Researcher: The target is the multicopper oxidase mco from Streptomyces sp. ADI95-16, with the sequence MTRQSKDASTVPAQLRALPALPEATNVRDMKLSFSPSGEEFAINDKTFDPNRIDTQIKEGTTEIWRITNADPAETPFGPVNHTFHMHLVPFRVLDRDGKPPLPGENGLKDTVLVRPGETVRVQATFSGYRGRYMYHCHLQEHSDIGMMAQMEIV

The starting minibinder is QSMRELRRAIERYSERVLRWIDENGGPSHEEIRRRIREIAEEYPARDALPQLKRGMLVVVMRHLAQ

Backbone model:
């Protein structure tokens, strides 16, 4: 689309490129699965504990999170999808199993689908925020039974 | 244990949990998980127990979300 105005302030938002994220300085793995007991859902084999900080992040840093749905697709009860959601801090989807993001996954997101056996890499900059925030599966029944964790930006 | 046998057990044992939920007036998620564990422990194939519990959890929680 070509703008006919000389005033740059009239450029539609969808024509602006998203700002480049700073280069990542840390990589973290986030495994989504049933807990080891099979009685709950978990992130990195831990269920939600409101008194525990699961991830501590230095304010101002950019990180890549490798989010894996570690349960198999072939089960007696069918595949279990997850949707990874991060409070407050937007992220970009970098790839899905080394392939380009799915249609609709471009731009800044707060949630991404992770199918059984998939690893999705996301990149986020933790600038301008301090304090405790959540990340969790966005399927409410999964977060309600353990797939939720706390991060602290310090 | 065949996948078909385990699927049938998941369905049958989950139905027992769902009846218990109805009888007990909406128990907490922790109480539901405890009941799942108790019922699953009746299953004779001990090596199938983890998959049975996982399947029961999925079936019960999907039903409650409806």
């Amino acid at each position: 689309m070509t703008r006919q105005s000389k005033d740059a302030s009239t450029v539609p938002a969808q024509l602006r490129a998203l700002p480049a994220l700073p280069e990542a300085t840390n990589v973290r793995d986030m495994k989504l699965s049933f807990s080891p007991s099979g009685e709950e859902f978990a992130i990195n084999d831990k269920t939600f504990d409101p008194n525990r900080i699961d991830t501590q992040i230095k304010e101002g840093t950019t990180e890549i999170w490798r989010i894996t749905n570690a349960d198999p697709a072939e089960t007696p009860f069918g595949p279990v999808n997850h949707t990874f959601h991060m409070h407050l801090v937007p992220f970009r989807v970098l790839d899905r199993d080394g392939k380009p993001p799915l249609p609709g996954e471009n731009g800044l997101k707060d949630t991404v689908l992770v199918r059984p056996g998939e690893t999705v890499r996301v990149q986020a900059t933790f600038s301008g925020y301090r304090g405790r925030y959540m990340y969790h599966c966005h399927l409410q029944e999964h977060s309600d039974i353990g797939m939720m964790a706390q991060m602290e930006i310090v | 244990q065949s996948m078909r046998e385990l699927r049938r057990a998941i369905e049958r044992y989950s139905e027992r949990v769902l009846r218990w939920i109805d009888e007990n007036g909406g128990p907490s998620h922790e109480e539901i998980r405890r009941r799942i564990r108790e019922i699953a422990e009746e299953y004779p194939a001990r090596d199938a127990l983890p998959q049975l519990k996982r399947g029961m959890l999925v079936v019960v929680m999907r039903h409650l979300a409806q």

All structures and binding effects here are predicted by computation, not measured.

The first variant has leucine in place of the binder's Val59, a third-helix residue with no steady target contact. How does it fare?

Modeller: It is expected to be a weaker binder, and it cannot be placed reliably on the target. No direct contact explains why, so the parent sequence keeps valine.

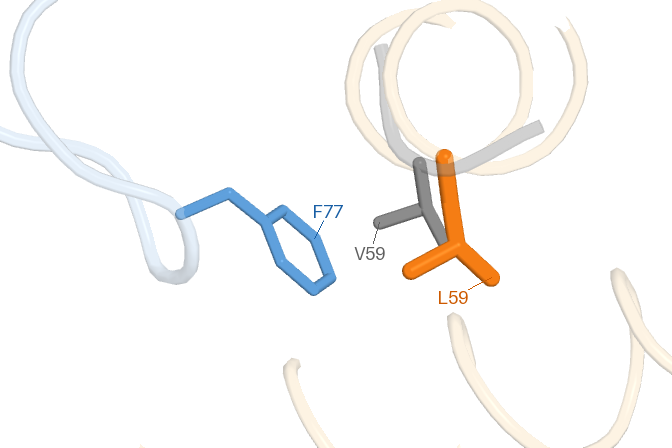
Leucine in place of Val59 near target Phe77, with the old side chain gray, the new one orange and the target blue. Throughout, dashed lines are the polar contacts of just the one model drawn; a bond that most other predictions lack is treated as absent in the text.

Researcher: Arg37, in the binder's second helix, forms a salt bridge with target Glu39. What about glutamate there?

Modeller: The calculation strongly disfavors it and finds no dependable binding arrangement. The mutation probably turns an attraction into a repulsion between two acids. Arginine stays.

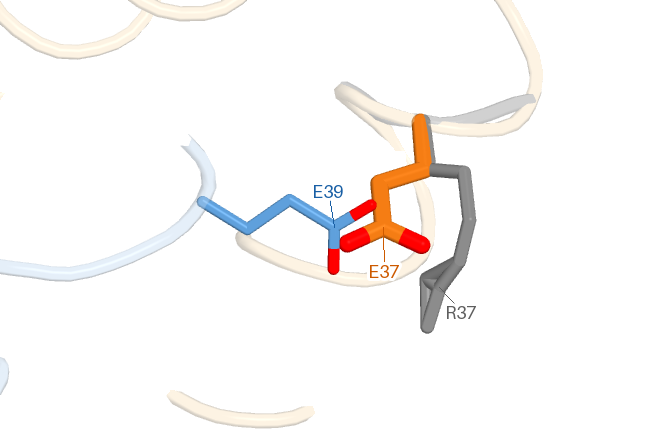
Glutamate in place of Arg37, laid onto the parent's pose beside target Glu39.

Researcher: Leu57, in the third helix, rests against target Phe34, Glu39, Glu40 and Ile145. What happens with phenylalanine?

Modeller: That is computed to be highly unfavorable, and the position of the binder becomes uncertain. A rigid ring may not fit the space that leucine fills, so leucine remains.

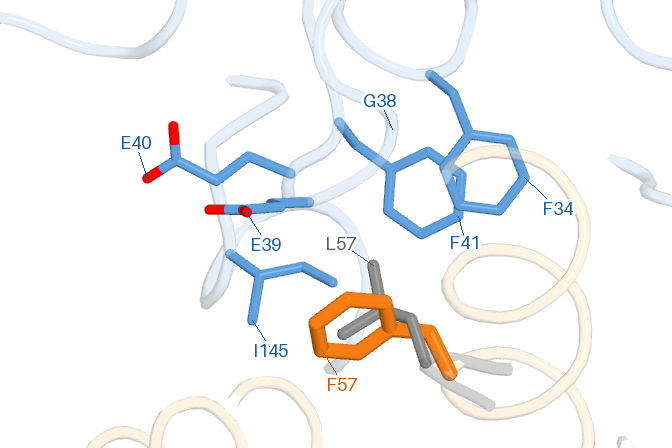
Phenylalanine in place of Leu57, with target Phe34, Glu39, Glu40 and Ile145.

Researcher: Gly55, on the same helix, only grazes target Phe77. Suppose it becomes methionine?

Modeller: The variant is disfavored by the calculation, with no trustworthy placement, and is set aside. Glycine has no side chain, so methionine may crowd a spot where the helix runs close to the target.

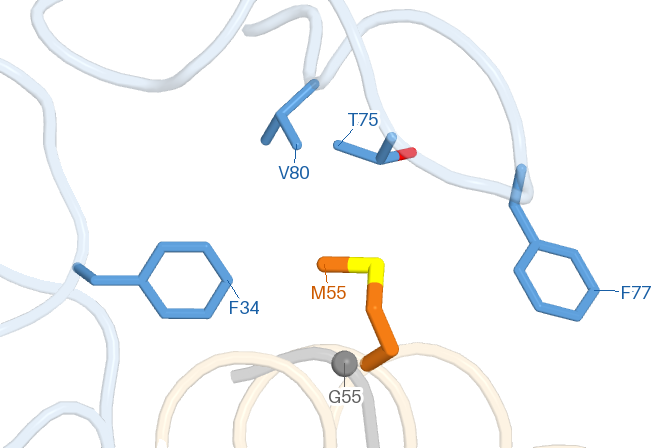
Methionine in place of Gly55, with target Phe34, Thr75, Phe77 and Val80.

Researcher: Further along, Met61 leans on target Ile145. What does isoleucine do there?

Modeller: This variant is expected to be a stronger binder and becomes the parent sequence. Ile61 keeps the contact with Ile145 and adds target Phe41 and Glu141. The binder's Leu57 also reaches Phe41, while leaving Glu39. The compact, branched side chain probably fits this largely nonpolar spot more snugly.

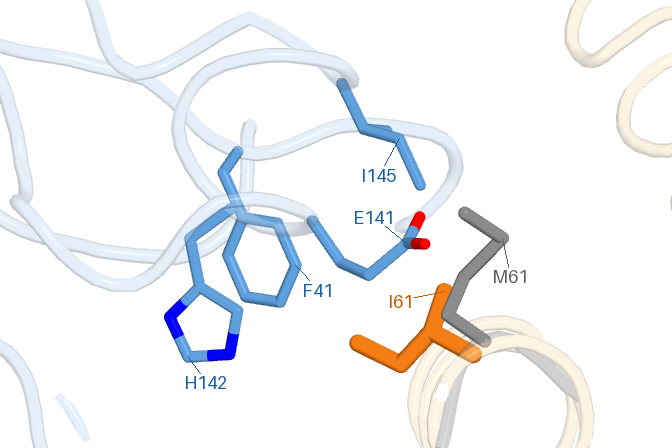
Isoleucine in place of Met61, with target Phe41, Glu141, His142 and Ile145.

Researcher: Val58, also in the third helix, sits against target Phe34 and Phe77. How does threonine compare?

Modeller: It is computed to be about neutral, so valine stays. Thr58 only brushes Phe34 and Val80, while the binder's His29 gains contact with target Glu141, and Arg33 with target Ile145. Threonine is shaped like valine but more polar, and those gains may offset its looser fit against the rings.

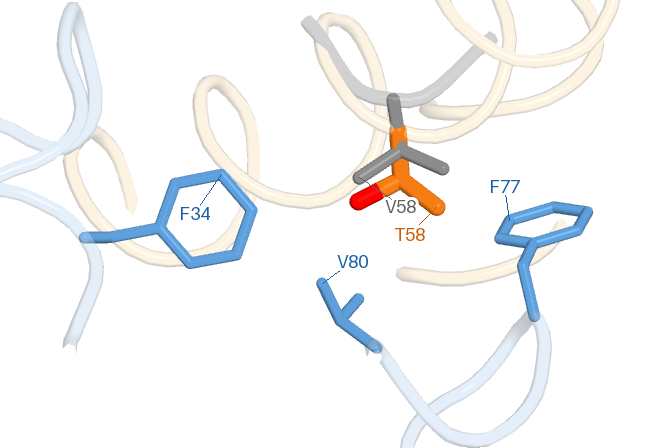
Threonine in place of Val58, with target Phe34, Phe77 and Val80.

Researcher: One turn earlier, Arg54 lies along target Phe34, Gly38 and Phe77. What about glutamate in its place?

Modeller: The calculation disfavors it, and arginine is retained. Glu54 touches the same residues, so the contacts don't explain the result. Charge may, since this target loop carries the acidic Glu39 and Glu40.

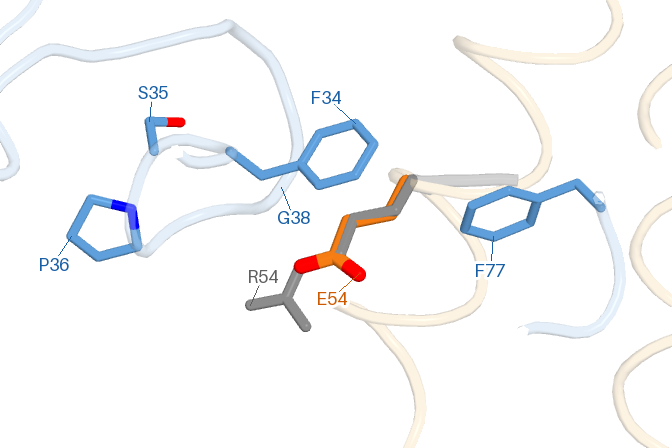
Glutamate in place of Arg54, with target Phe34, Pro36, Gly38 and Phe77.

Researcher: Back to Val58, beside target Phe34 and Phe77. What if it is tyrosine?

Modeller: That variant is expected to be a weaker binder and is dropped. Tyr58 touches both rings and Val80, and hydrogen-bonds to the backbone of target Pro79. The binder's Arg54 also gains a hydrogen bond to the target Pro36 backbone. But Arg62 loses its own bond to Pro79, Ile10 leaves target Pro76, and Leu57 leaves target Phe41. The bulky ring seems to make its contacts at the expense of other binder residues.

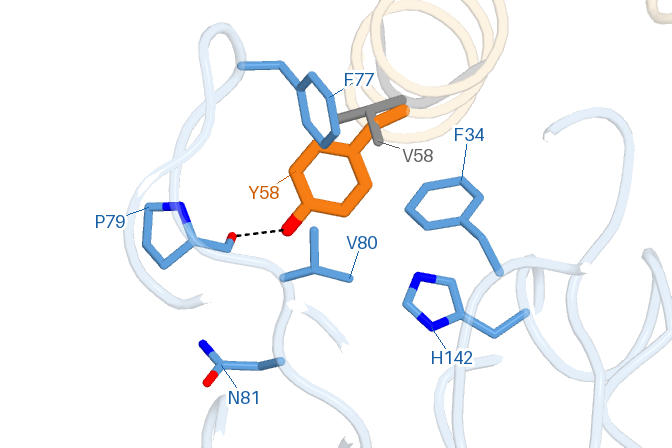
Tyrosine in place of Val58, with target Phe34, Phe77, Pro79 and Val80.

Researcher: Leu57 now touches target Phe34, Glu40, Phe41 and Ile145. How does methionine do there?

Modeller: It is computed to be unfavorable, so leucine stays. Met57 keeps those contacts and adds Glu39, and Arg54 bonds to the target Pro36 backbone. However, the binder's Arg33 loses its contact and salt bridge with target Glu40. That loss, or the absence of leucine's branched shape, may outweigh the gains.

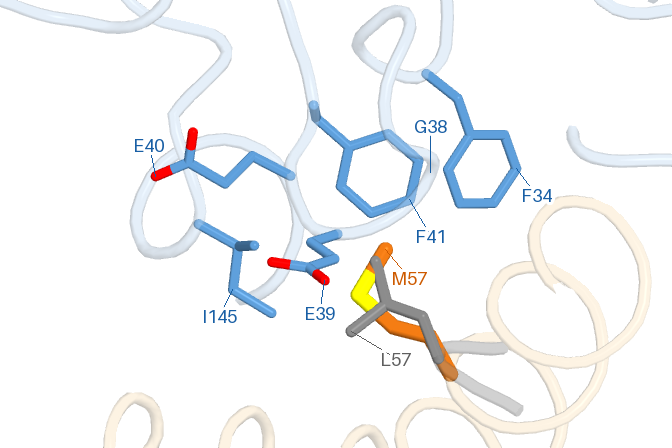
Methionine in place of Leu57, with target Phe34, Glu39, Glu40, Phe41 and Ile145.

Researcher: And methionine in place of Val58, against target Phe34 and Phe77?

Modeller: The calculation favors it, and it joins Ile61 in the parent sequence. Met58 keeps both rings and extends to target Phe41 and Val80. Arg54 gains the hydrogen bond to the Pro36 backbone, though Leu57 lets go of Phe34. A long, flexible, nonpolar chain can probably fill this aromatic patch beyond the reach of valine or threonine, without tyrosine's rigid bulk.

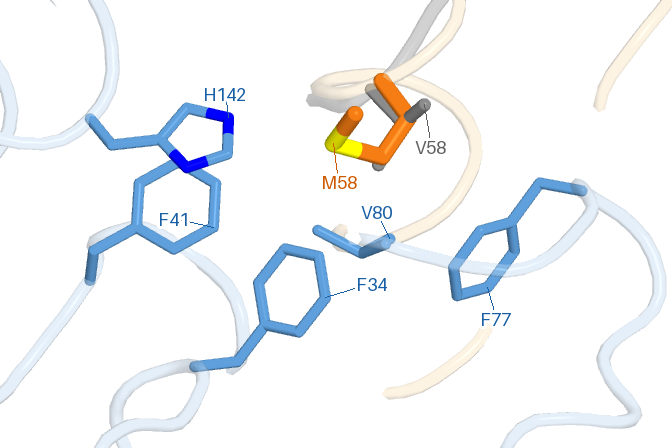
Methionine in place of Val58, with target Phe34, Phe41, Phe77 and Val80.

Researcher: Arg62, near the end of the third helix, now hydrogen-bonds to the backbone of target Phe77 and Pro79. What does serine do?

Modeller: The variant is expected to be a much weaker binder, so arginine is kept. Ser62 has no lasting target contact. The binder's Gln51, Arg54 and Leu57 also come away from target Pro76, Phe77 and Phe41, respectively. Serine is probably too short to reach the loop's carbonyls, and losing that anchor may loosen the rest of the helix.

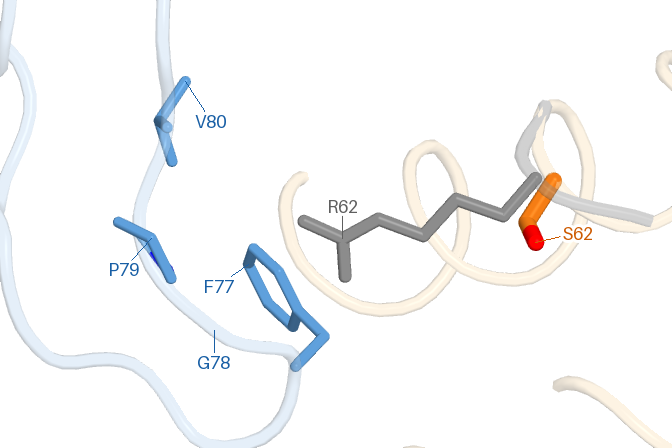
Serine in place of Arg62, with target Phe77, Gly78, Pro79 and Val80.

Researcher: Arg54 touches target Phe34, Gly38 and Phe77, and bonds to the Pro36 backbone. What about leucine?

Modeller: It is disfavored by the calculation and is not carried forward. The binder shifts on the target. Leu54 keeps Phe34 and Phe77 and adds Glu39, Glu40, Phe41 and Ile145, but loses Gly38 and the hydrogen bond. Pro50 gains target Gly38, and Met58 gains target Glu141 and Ile145. Meanwhile Ile10 leaves target Pro76, and His29 leaves target Asp144 and Ile145. Leucine may draw the helix toward the nonpolar patch at a cost to the edges. Like glutamate, it also removes a positive charge near the acidic loop.

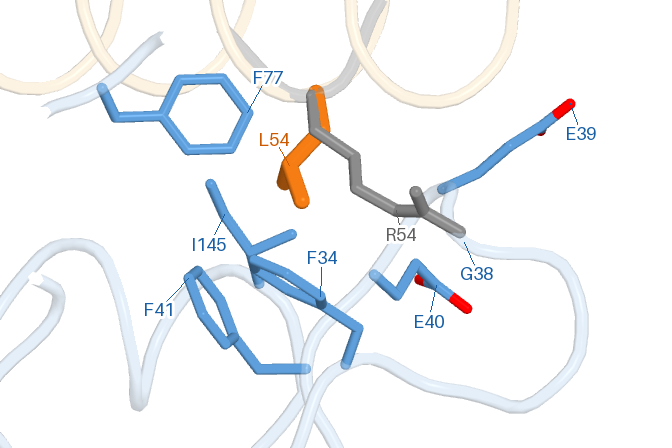
Leucine in place of Arg54, with the old binder laid onto the new pose and target Phe34, Glu39, Glu40, Phe41, Phe77 and Ile145 drawn.

Researcher: What about phenylalanine in place of Arg62, which bonds to the backbone of target Phe77 and Pro79?

Modeller: This mutation is computed to be very unfavorable, and no convincing complex emerges. The ring has size but cannot donate those hydrogen bonds. Together with serine, it suggests that the position needs both reach and donor groups, so arginine stays.

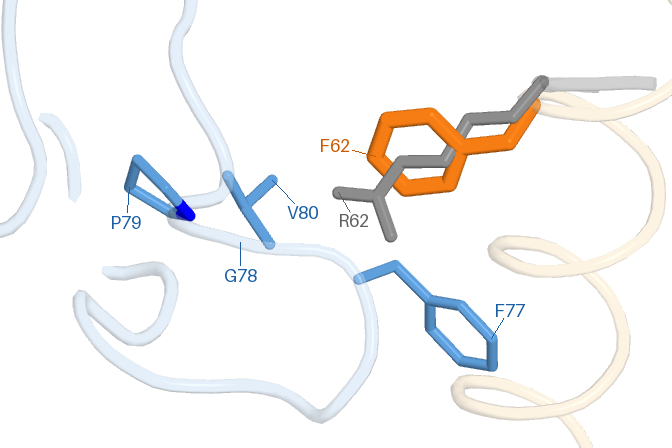
Phenylalanine in place of Arg62, with target Phe77, Gly78, Pro79 and Val80.

Researcher: Arg37 still pairs with target Glu39. How does lysine compare?

Modeller: The calculation strongly disfavors it, and the parent sequence is unchanged. Lys37 keeps both the contact and the salt bridge, so the contacts don't account for the drop. Arginine's broad, flat guanidinium group may pair better with the carboxylate. Positive charge alone appears insufficient.

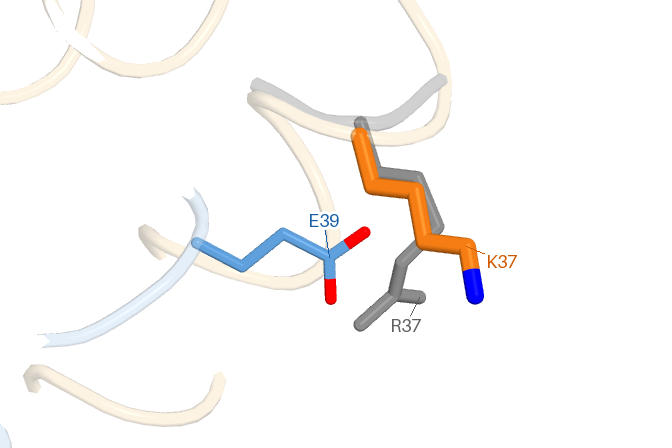
Lysine in place of Arg37, beside target Glu39.

Researcher: Pro50, early in the third helix, only skims target Pro36, Ser37 and Gly38. What happens with isoleucine?

Modeller: The variant is expected to be a stronger binder, and the mutation is carried forward. Ile50 settles against Ser37, and the binder's Lys53 gains a hydrogen bond to that serine's backbone. Gln51 loses target Pro76, and Arg54 loses its bond to Pro36. Isoleucine may cover the loop better, or removing proline's backbone constraint may let the helix adjust.

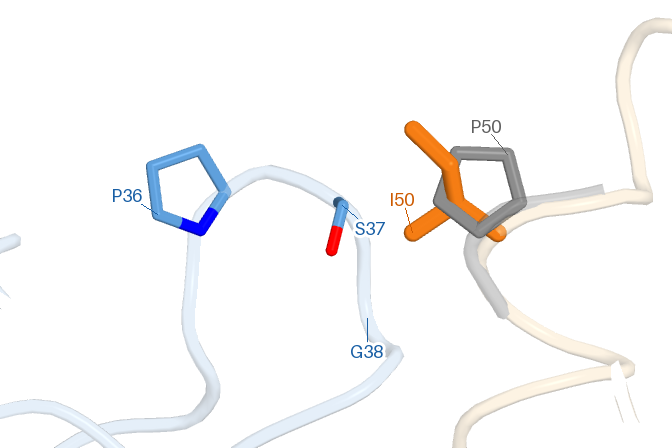
Isoleucine in place of Pro50, with target Pro36, Ser37 and Gly38.

Researcher: Met58 touches target Phe34, Phe41, Phe77 and Val80. What if it reverts to valine?

Modeller: That is computed to be highly unfavorable, with no reliable placement, so methionine stays. Valine probably leaves the aromatic patch underfilled. Earlier parents with valine did have a defined position on the target, so its effect may depend on the surrounding sequence, which now includes Ile50.

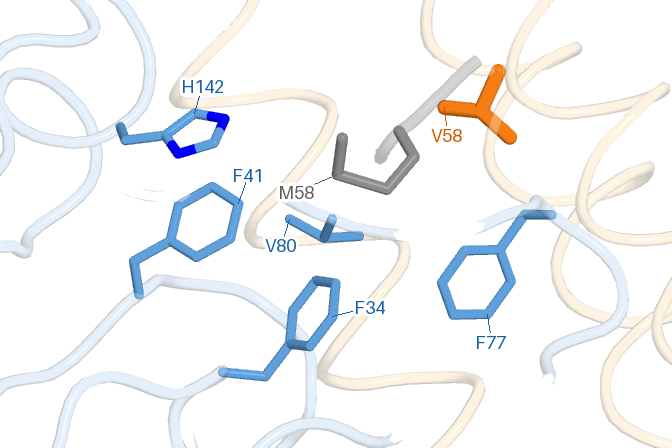
Valine in place of Met58, laid onto the parent's pose with target Phe34, Phe41, Phe77 and Val80.

Researcher: Which design comes out best overall?

Modeller: The one with isoleucine in place of Pro50, methionine in place of Val58 and isoleucine in place of Met61. It is expected to be a much stronger binder than the start, and its interface is predicted with confidence. Its sequence is QSMRELRRAIERYSERVLRWIDENGGPSHEEIRRRIREIAEEYPARDALIQLKRGMLMVVIRHLAQ

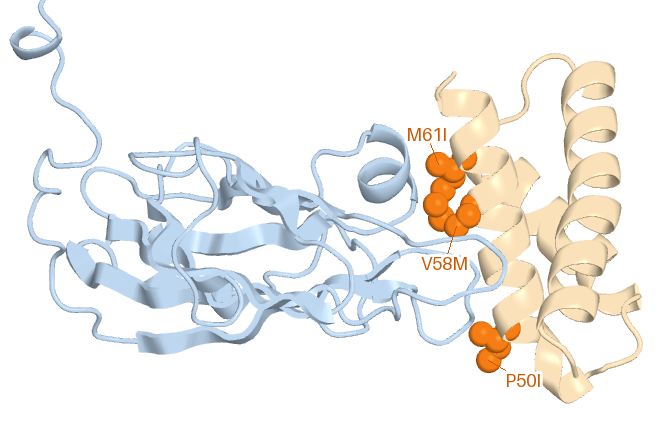
The final complex, with the target pale blue, the binder pale orange and the side chains that differ from the start as orange spheres.

Researcher: So what does this target want from a binder?

Modeller: The predictions favor a well-fitted nonpolar core on the third helix. Leu57 and Ile61 set branched side chains against target Phe41 and Ile145, while the flexible Met58 spans Phe34, Phe41, Phe77 and Val80. At the edge, Ile50 covers target Ser37.

Around that core, they favor long, basic side chains. Arg37 pairs with target Glu39, Arg62 bonds to the backbone of Phe77 and Pro79, and Arg54 lies along Phe34, Gly38 and Phe77. Other binder contacts go untested by mutation: the salt bridges from Lys53 to Glu39 and Arg33 to Glu40, His29 against Asp144 and Ile145, and Met3, Leu6 and Ile10 around Pro76.

The calculations disfavor phenylalanine or methionine at binder position 57, tyrosine or a return to valine at 58, and the larger residues tried at 55 and 59. They also disfavor every replacement tried for Arg37, Arg54 and Arg62, even lysine at 37. Extra contacts at one position are not enough for a predicted gain, particularly when they displace others.